The target is a WYL domain-containing protein from Phaeobacter sp. 11ANDIMAR09, possibly one domain of it: MKRPFSQFLRLVWIDSRLEQGTINRSDIAAAFGMSIPQASNDLKAYQTDHPNRIEYDHRAKTYQRPHRTKPAYPQHLRLQVQTTVHAVNTHREAAQ

The starting binder is an antibody Fv, with VH called HC and VL called LC: VH: EVQLQQSGAELVKPGASVKLSCTASGFLFLLQIEHWVKQRPEQGLEWIGRILAILGLIKYDPKFQGKATITADTSSNTAYLQLSSLTSEDTAVYYCARFYILFYWGQGTTLTVSS VL: DIVLTQSQKFMSTSVGDRVSVTCKASQNLRYRLAWYQQKPGQSPKALIYSAKNRFSGVPDRFTGSGSGTDFTLTISNVQSEDLAEYFCQQDSTSIWTFGGGTKLEIK

The predicted pose of the binder on its target:
Amino acid sequence: MKRPFSQFLRLVWIDSRLEQGTINRSDIAAAFGMSIPQASNDLKAYQTDHPNRIEYDHRAKTYQRPHRTKPAYPQHLRLQVQTTVHAVNTHREAAQ
Amino acid sequence: EVQLQQSGAELVKPGASVKLSCTASGFLFLLQIEHWVKQRPEQGLEWIGRILAILGLIKYDPKFQGKATITADTSSNTAYLQLSSLTSEDTAVYYCARFYILFYWGQGTTLTVSS
Amino acid sequence: DIVLTQSQKFMSTSVGDRVSVTCKASQNLRYRLAWYQQKPGQSPKALIYSAKNRFSGVPDRFTGSGSGTDFTLTISNVQSEDLAEYFCQQDSTSIWTFGGGTKLEIK
């Protein structure tokens, strides 16, 4: 793998989130407890690896999946990562 | 393909404990969440709880606190459901399920609690 | 716990018809709702995740819709093999819950 494994999983998460709606750096930062600059690096990495599967909407100031474009990663991988990140975050929020 | 094989049917006496197992085979992704679900006729499906064994994260529905104990052995890819102080209300089919696709369900284990 | 209410416990329909199974949540789930099918004598099978997304291998005639508190599973062009009980399930919070189920009978 070219990318660190932890970043690879975050790119899978971005891919999954694009199936549900739009995404910005703040969404990534919140989901993984990271800084905005680190989240920007992840978005840039996703765009580098999958340039035709994400676009910036300048009016809405958010990223979205281009119309009629398929996800980059298989459904079962996207669901695994999306669900695990959600389960961990809901668990941590309940403990605080 | 992922397959979930559950332990066989159990007939136990009230007041006893039982430990049900669910072993996964086939290709699985690292971050598996293992769930247990209870089903009685007329009662539908009841979520008991889940375990994310690699991170040690366990959550139960409050209705099952003190009744159910979920554990896992990651080396054998096996999850366990222990039920204590059994009563007739525990007579049910118990399913394990793995979340990463949400359609990998075990075949179910019938538990009958009878004197 | 979040309560999921499937107001119709039983529904009857015919092959070729269109039927809708409803699920109402006691609080806002956004999109965090799934649908399952359980045929007689079988384990449950996942149909829909995140309110509207079909799992791989699920026929196009199964459609999920809704958000927030009101969700619908629609089966178009009902087939005889669709005889089953249908459950909604939420994963919005750390404690998951199922709806009470809707049994679909095919005539």

Where does the antibody sit? It covers a helical surface of the target, including Gln75 to Thr84 and His86 to Ala94, with Arg17 and Gln20 at the LC edge. This surface mixes greasy residues (Leu79, Val88) with polar ones (Gln75, Gln80, His86, His91). HC meets it mostly with greasy and aromatic side chains, and LC adds several hydrogen bonds. Residues are numbered sequentially along each chain.

Nothing here is measured: the structures and the effects on binding are all predicted by a model.

## LC Tyr31 and LC Ser94

Are LC Tyr31Lys and LC Ser94Thr tolerated together without loss of affinity?

No, a large loss of affinity is predicted, and the starting design remains the current lead. In the lead, Tyr31 packs against the target's Gln20 and Ser94 against its Thr90. The mutant's pose is too uncertain to show what replaces these contacts. Lys31 may suffer from adding positive charge near the target's Arg17, but the two mutations are not separated.

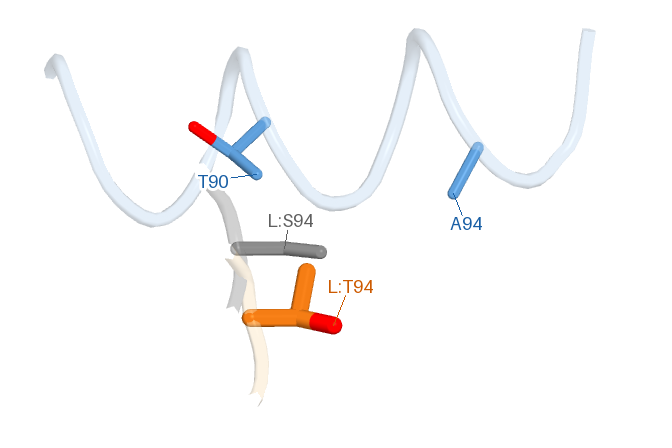
LC Ser94Thr near the target's Thr90 and Ala94, with the old side chain in gray, the new one in orange and the target's residues in blue. Only one of the repeated predictions is pictured each time, with dashes for its possible hydrogen bonds; some don't hold up in repeat predictions, and the text doesn't count them.

## LC Phe55 and LC Ser94

Good or bad for binding: LC Phe55Ile with LC Ser94Lys?

Bad, by prediction, and the lead stays as it is. Phe55 packs on the target's Leu79 and Ser94 on its Thr90. The model cannot place the mutant reliably, so neither new contact can be read. One possible reason is that Lys94 puts a long, charged chain where a small serine fits.

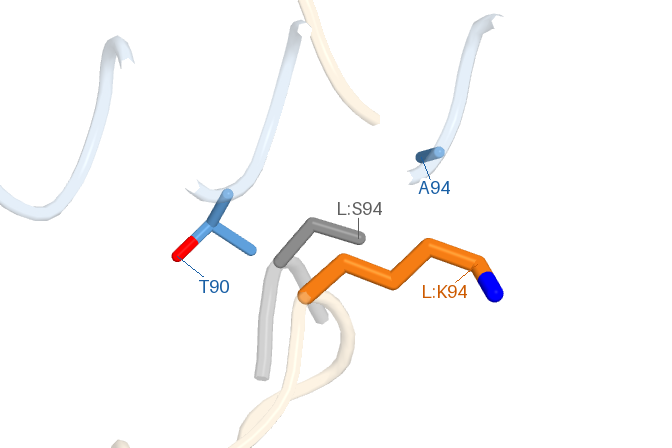
LC Ser94Lys, with the target's Thr90 and Ala94.

## LC Arg32 and LC Phe55

What happens to binding in the LC Arg32Met, Phe55Ser variant?

It likely goes down, and by a lot, so the lead is kept. Arg32 hydrogen-bonds to the target's His86 and packs on it, while Phe55 packs on Leu79. No trustworthy pose emerges for the mutant. Serine is small and polar, so it probably covers the greasy Leu79 less well, though Met32 may share the blame.

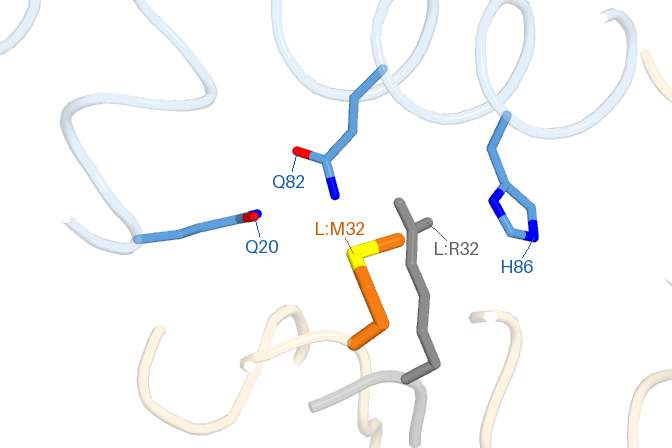
LC Arg32Met, with the target's Gln20, Gln82 and His86.

## HC Tyr100 and LC Ser92

Are HC Tyr100Gly and LC Ser92Lys tolerated without loss of affinity?

Yes, and affinity is even predicted to improve, so this mutant becomes the current lead. Tyr100 packs on the target's His76 and Gln80; Gly100 only grazes Thr83, and HC Phe29 also loses its packing on His76. On LC, Ser92 makes light contact with His86 and Thr90, whereas Lys92 hydrogen-bonds to His86 through its backbone. That new bond may help, but the contacts do not fully explain the gain or assign it to one mutation.

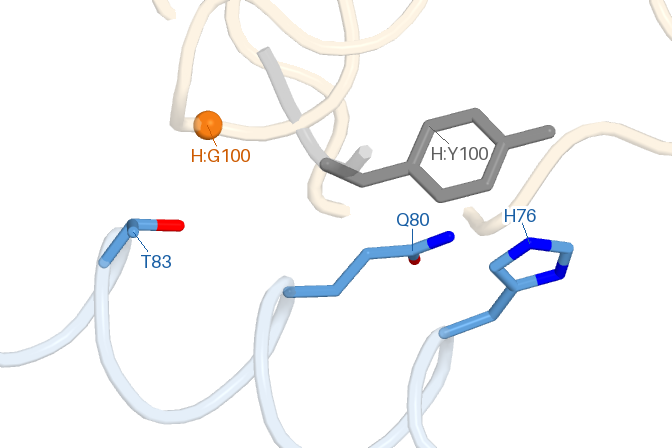
HC Tyr100Gly, with the target's His76, Gln80 and Thr83.

## LC Arg54 and LC Ser94

Good or bad for binding: LC Arg54Glu with LC Ser94Thr?

Bad, the model expects, and the lead is unchanged. Yet both listed contacts survive: residue 54 keeps its backbone hydrogen bond to the target's Gln75, and residue 94 still packs on Thr90. The contacts therefore do not explain the loss. Arg54Glu does reverse a charge, which may matter.

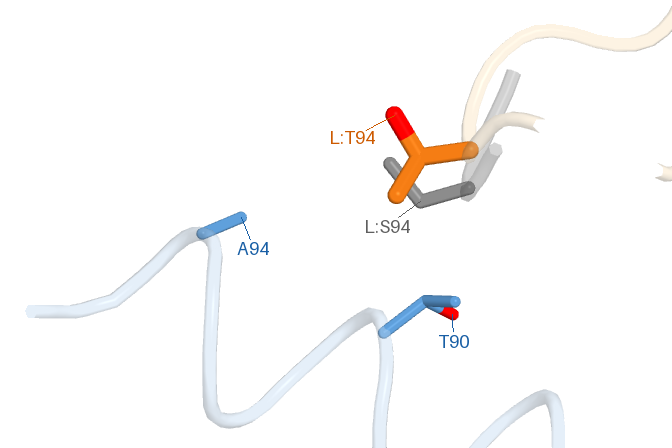
LC Ser94Thr, this time alongside Arg54Glu, with the target's Thr90 and Ala94.

## HC Leu57 and HC Gly100

What happens to binding in the HC Leu57Ile, Gly100Ile variant?

It likely drops sharply, and the lead is retained. Leu57 packs on the target's Val88 and His91, and Gly100 lightly touches Thr83. The mutant has no dependable pose to compare. Ile100 may crowd a spot where glycine has no side chain at all, but Leu57Ile could contribute too.

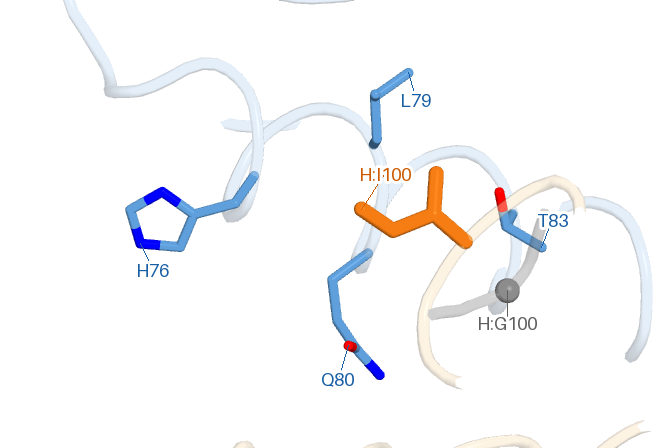
HC Gly100Ile, with the target's His76, Leu79, Gln80 and Thr83.

## HC Arg50, HC Gly100 and HC Ile101

Are HC Arg50Pro, Gly100Arg and Ile101Thr tolerated together?

No, a heavy loss of affinity is predicted, and the lead stands. Arg50 lightly touches the target's Ala87 and Thr90, Gly100 brushes Thr83, and Ile101 packs on Thr83. With the mutant's position unresolved, the fate of these contacts is unknown. Arg100 brings bulk and charge to a glycine site, a plausible problem, though any of the three mutations could be responsible.

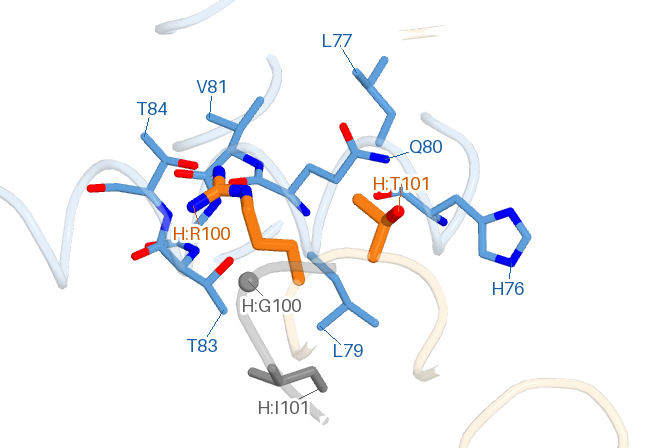
HC Gly100Arg and Ile101Thr, laid onto the earlier design's pose, with the target's His76, Leu77, Leu79, Gln80, Val81, Gln82, Thr83 and Thr84.

## LC Arg32 and LC Phe55, again

Good or bad for binding: LC Arg32Tyr with LC Phe55Leu?

Good, according to the model, and this mutant is the new lead. Arg32 both hydrogen-bonds to and packs on the target's His86; Tyr32 keeps only the packing. Phe55 packs on Leu79, while Leu55 lightly touches Gln75 and Leu79. An aromatic ring at position 32 probably suits the ring of His86, but the pair is tested only together.

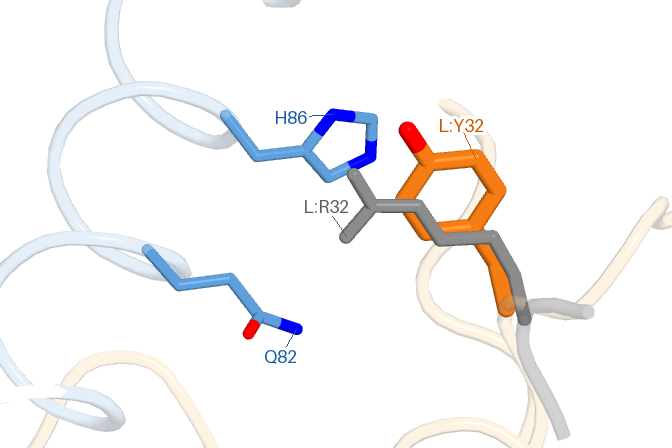
LC Arg32Tyr, with the target's Gln82 and His86.

## HC Leu52 and LC Asp91

What happens to binding in the HC Leu52Ile, LC Asp91Asn variant?

It likely goes up, and both mutations enter the current lead. The contacts hardly change: residue 52 still lightly touches the target's Val88, and residue 91 keeps its backbone hydrogen bond to His86. They do not explain the gain. Asp91Asn removes a negative charge at nearly constant size, which may help.

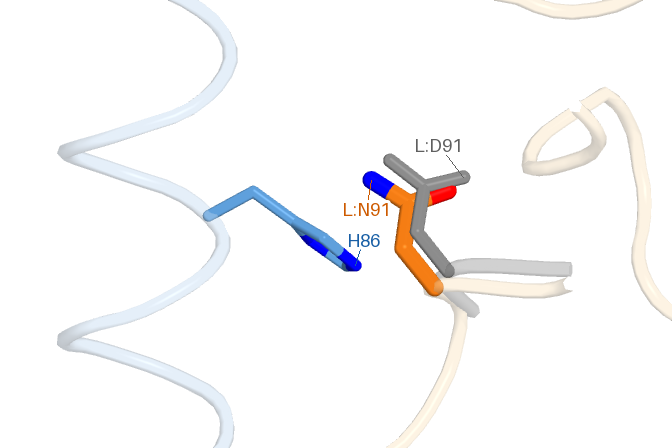
LC Asp91Asn, with the target's His86.

## HC Phe99, LC Leu55 and LC Ser94

Are HC Phe99Gln, LC Leu55Thr and LC Ser94Gln tolerated without loss of affinity?

No, affinity is predicted to fall a long way, and the lead is kept. Phe99 packs on the target's His76 and Gln80; Gln99 keeps only Gln80. Thr55 no longer touches Leu79, and HC Tyr104 loses its hydrogen bond to His76. Gln94 packs on His91 and Ala94 as well as Thr90, without rescuing the mutant. Thr55, smaller and more polar than leucine, is probably a poorer partner for Leu79.

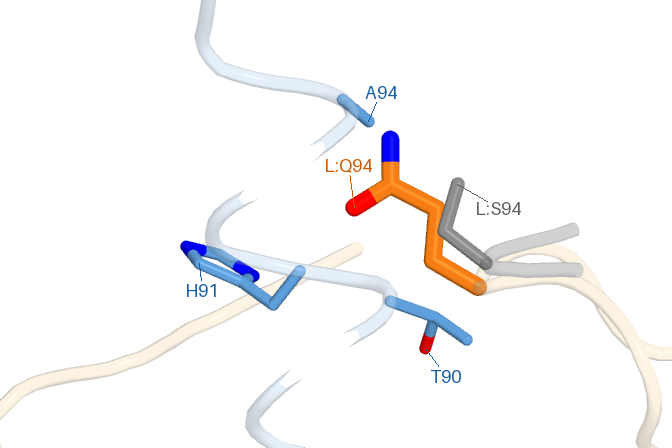
LC Ser94Gln, with the target's Thr90, His91 and Ala94.

## HC Arg50, HC Gly100 and LC Arg54

Good or bad for binding: HC Arg50Lys and Gly100Leu with LC Arg54Leu?

Bad, and severely so in the prediction; the lead does not change. Arg50's light contacts with the target's Ala87 and His91 vanish with Lys50. Leu100 gains packing on Thr83, and residue 54 keeps its backbone hydrogen bond to Gln75. Elsewhere, packing is lost from HC Ile33 to Thr84, HC Phe99 to His76 and LC Ser94 to Thr90. The bulk of Leu100 may disturb its neighbors, but the triple mutant cannot prove it.

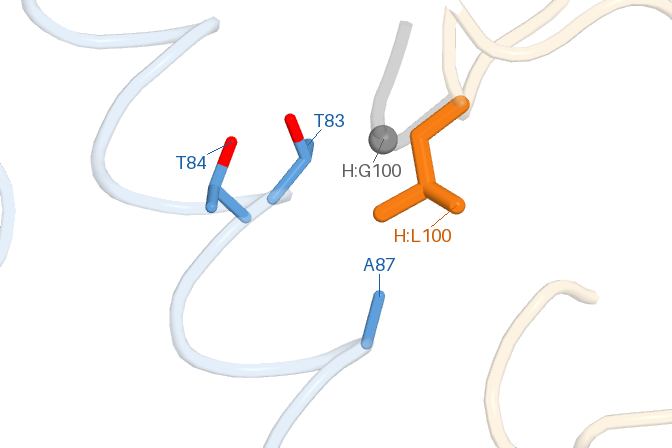
HC Gly100Leu, with the target's Thr83, Thr84 and Ala87.

## HC Leu57 and LC Tyr31

What happens to binding in the HC Leu57Val, LC Tyr31Arg variant?

It likely falls steeply, leaving the lead in place. Val57 still packs on the target's His91, and Arg31 still packs on Gln20. LC Ser50 even gains a hydrogen bond to Gln20. Against that, HC Tyr104 loses its hydrogen bond to His76, LC Tyr49 its packing on Gln75 and LC Ser94 its packing on Thr90. Arg31 may be disfavored by like charge near the target's Arg17.

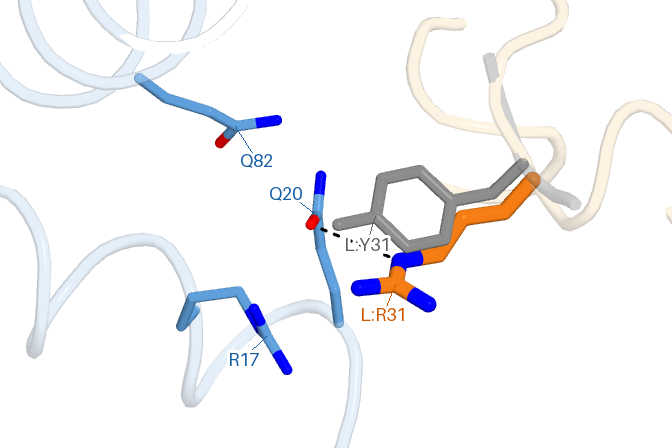
LC Tyr31Arg, with the target's Arg17, Gln20 and Gln82.

## HC Leu57 and HC Phe99

Are HC Leu57Arg and Phe99Leu tolerated without loss of affinity?

No, a loss is predicted, and the lead holds. Arg57 still packs on the target's His91, as Leu57 does. Phe99 packs on His76 and Gln80, but Leu99 reaches only Gln80. Swapping a greasy side chain for a charged one at position 57 may carry a cost, though the two mutations are not tested apart.

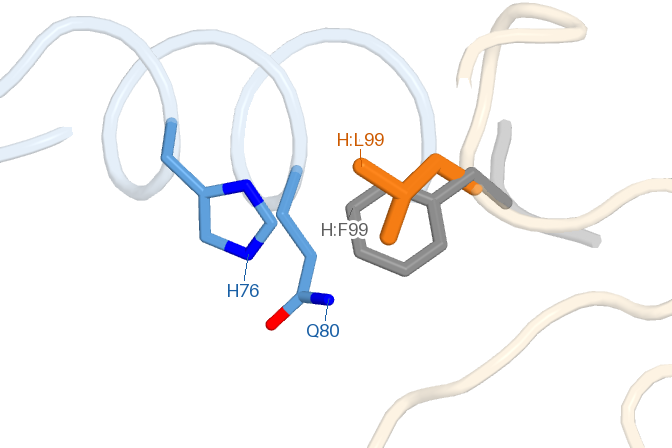
HC Phe99Leu, with the target's His76 and Gln80.

## LC Tyr49 and LC Ser50

Good or bad for binding: LC Tyr49Phe with LC Ser50Glu?

Bad, in the model's estimate, and the lead remains. Phe49 keeps the packing on the target's Leu79 but loses Gln75, perhaps because it lacks tyrosine's polar hydroxyl. Glu50 preserves the hydrogen bond to Gln82. HC Lys59 gains packing on His91, while HC Phe99 and HC Tyr104 lose their contacts with His76, and LC Ser94 loses Thr90.

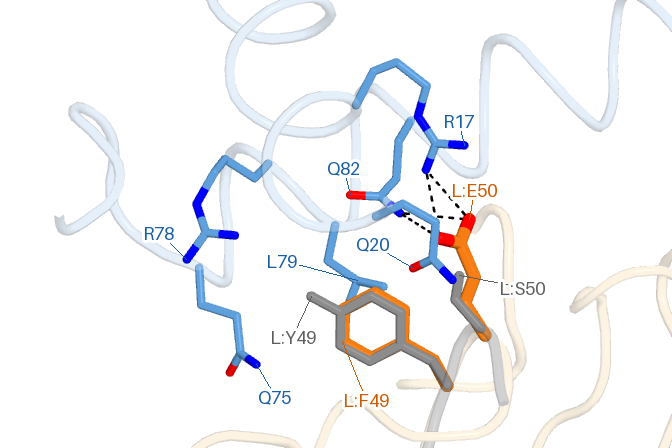
LC Tyr49Phe and Ser50Glu, with the target's Arg17, Gln20, Gln75, Arg78, Leu79 and Gln82.

## HC Leu28, HC Arg50 and HC Phe99

What happens to binding in the HC Leu28Ser, Arg50Asn, Phe99Asp variant?

It likely goes up, and all three mutations join the current lead. Ser28 lightly touches the target's Gln80, where Leu28 has no steady contact. Asn50 replaces Arg50's light touches with a hydrogen bond to His91. Asp99 gives up Phe99's packing on His76 and Gln80, barely touching the latter. Meanwhile HC Leu30 packs on Thr84, Ile52 on His91 and Leu55 on Val88. Asn50, polar but uncharged, probably suits His91, yet the gain belongs to the trio.

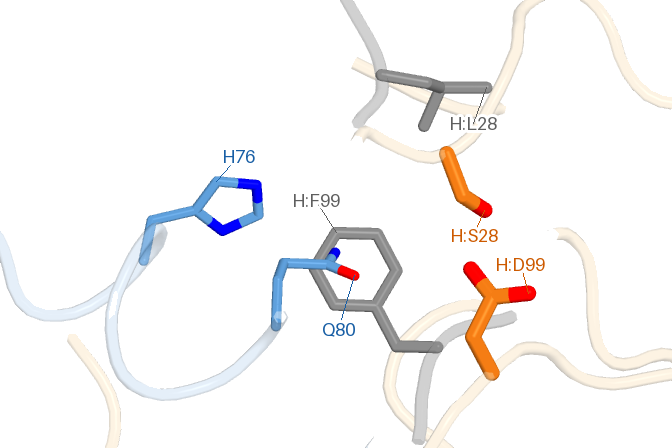
HC Phe99Asp and Leu28Ser, with the target's His76 and Gln80.

## HC Phe103 and LC Ile95

Are HC Phe103Ala and LC Ile95Val tolerated without loss of affinity?

Yes, tolerated, with predicted affinity about unchanged; the mutant is not carried forward. Phe103 only skims the target's Leu79, and Ala103 loses even that. Residue 95 has no steady target contact before or after. With so little contact to lose, a small effect is unsurprising.

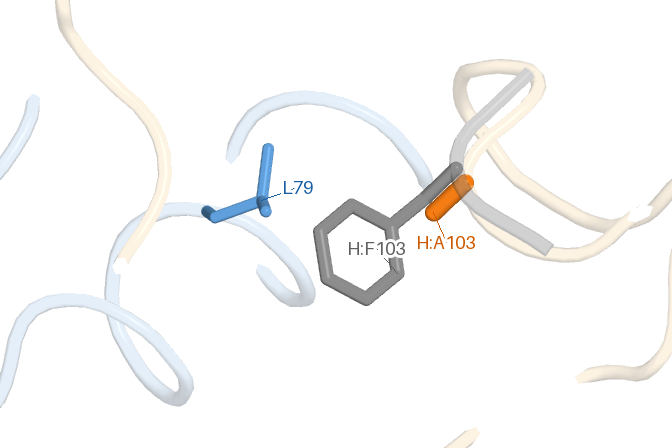
HC Phe103Ala, with the target's Leu79.

## The best design

Which design leads overall? It is the mutant that adds HC Leu28Ser, Arg50Asn and Phe99Asp to the earlier gains. Its predicted affinity is far better than the starting design's, and its modelled pose is confident.

The final sequence, HC then LC: VH: EVQLQQSGAELVKPGASVKLSCTASGFSFLLQIEHWVKQRPEQGLEWIGNIIAILGLIKYDPKFQGKATITADTSSNTAYLQLSSLTSEDTAVYYCARDGILFYWGQGTTLTVSS VL: DIVLTQSQKFMSTSVGDRVSVTCKASQNLRYYLAWYQQKPGQSPKALIYSAKNRLSGVPDRFTGSGSGTDFTLTISNVQSEDLAEYFCQQNKTSIWTFGGGTKLEIK

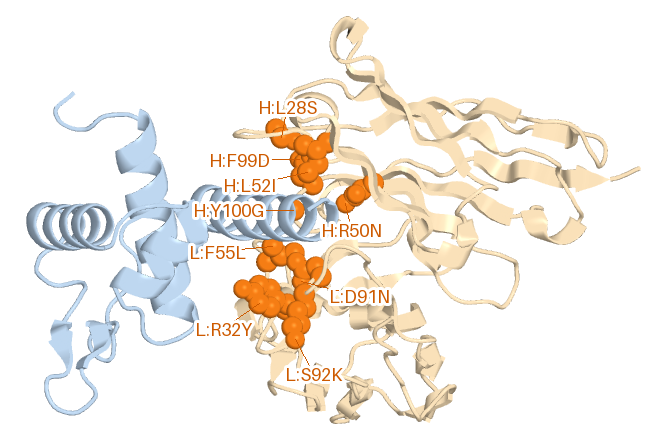
The whole final complex, with the target in pale blue, the binder in pale orange and the side chains that differ from the start as orange spheres.

## What this target wants

What do the predictions favor on HC? They favor greasy side chains at positions 29, 30, 31, 52, 55, 57 and 101, facing a surface that includes Leu77, Leu79, Val81 and Val88. Leu57 looks worth keeping, since the Ile, Val and Arg mutants all lose, though always with other mutations. Asn50 offers His91 a hydrogen bond. Position 100 favors glycine: Ile, Arg and Leu all appear in losing combinations. Position 99 is less clear, because Asp joins a gain while Gln and Leu join losses.

And on LC? Aromatic residues suit positions 31, 32 and 49, against Gln20, His86 and Leu79. Lys31 and Arg31 are best avoided near the target's Arg17. Leu55 fares better than Ile, Ser or Thr in the combinations tried. Ser94 seems best left alone, as Thr, Lys and Gln all accompany losses. Asn91 and Lys92 both reach His86 through their backbones, so those bonds alone do not dictate a side chain. Most of these mutations are never tested singly, so each preference remains a prediction to check.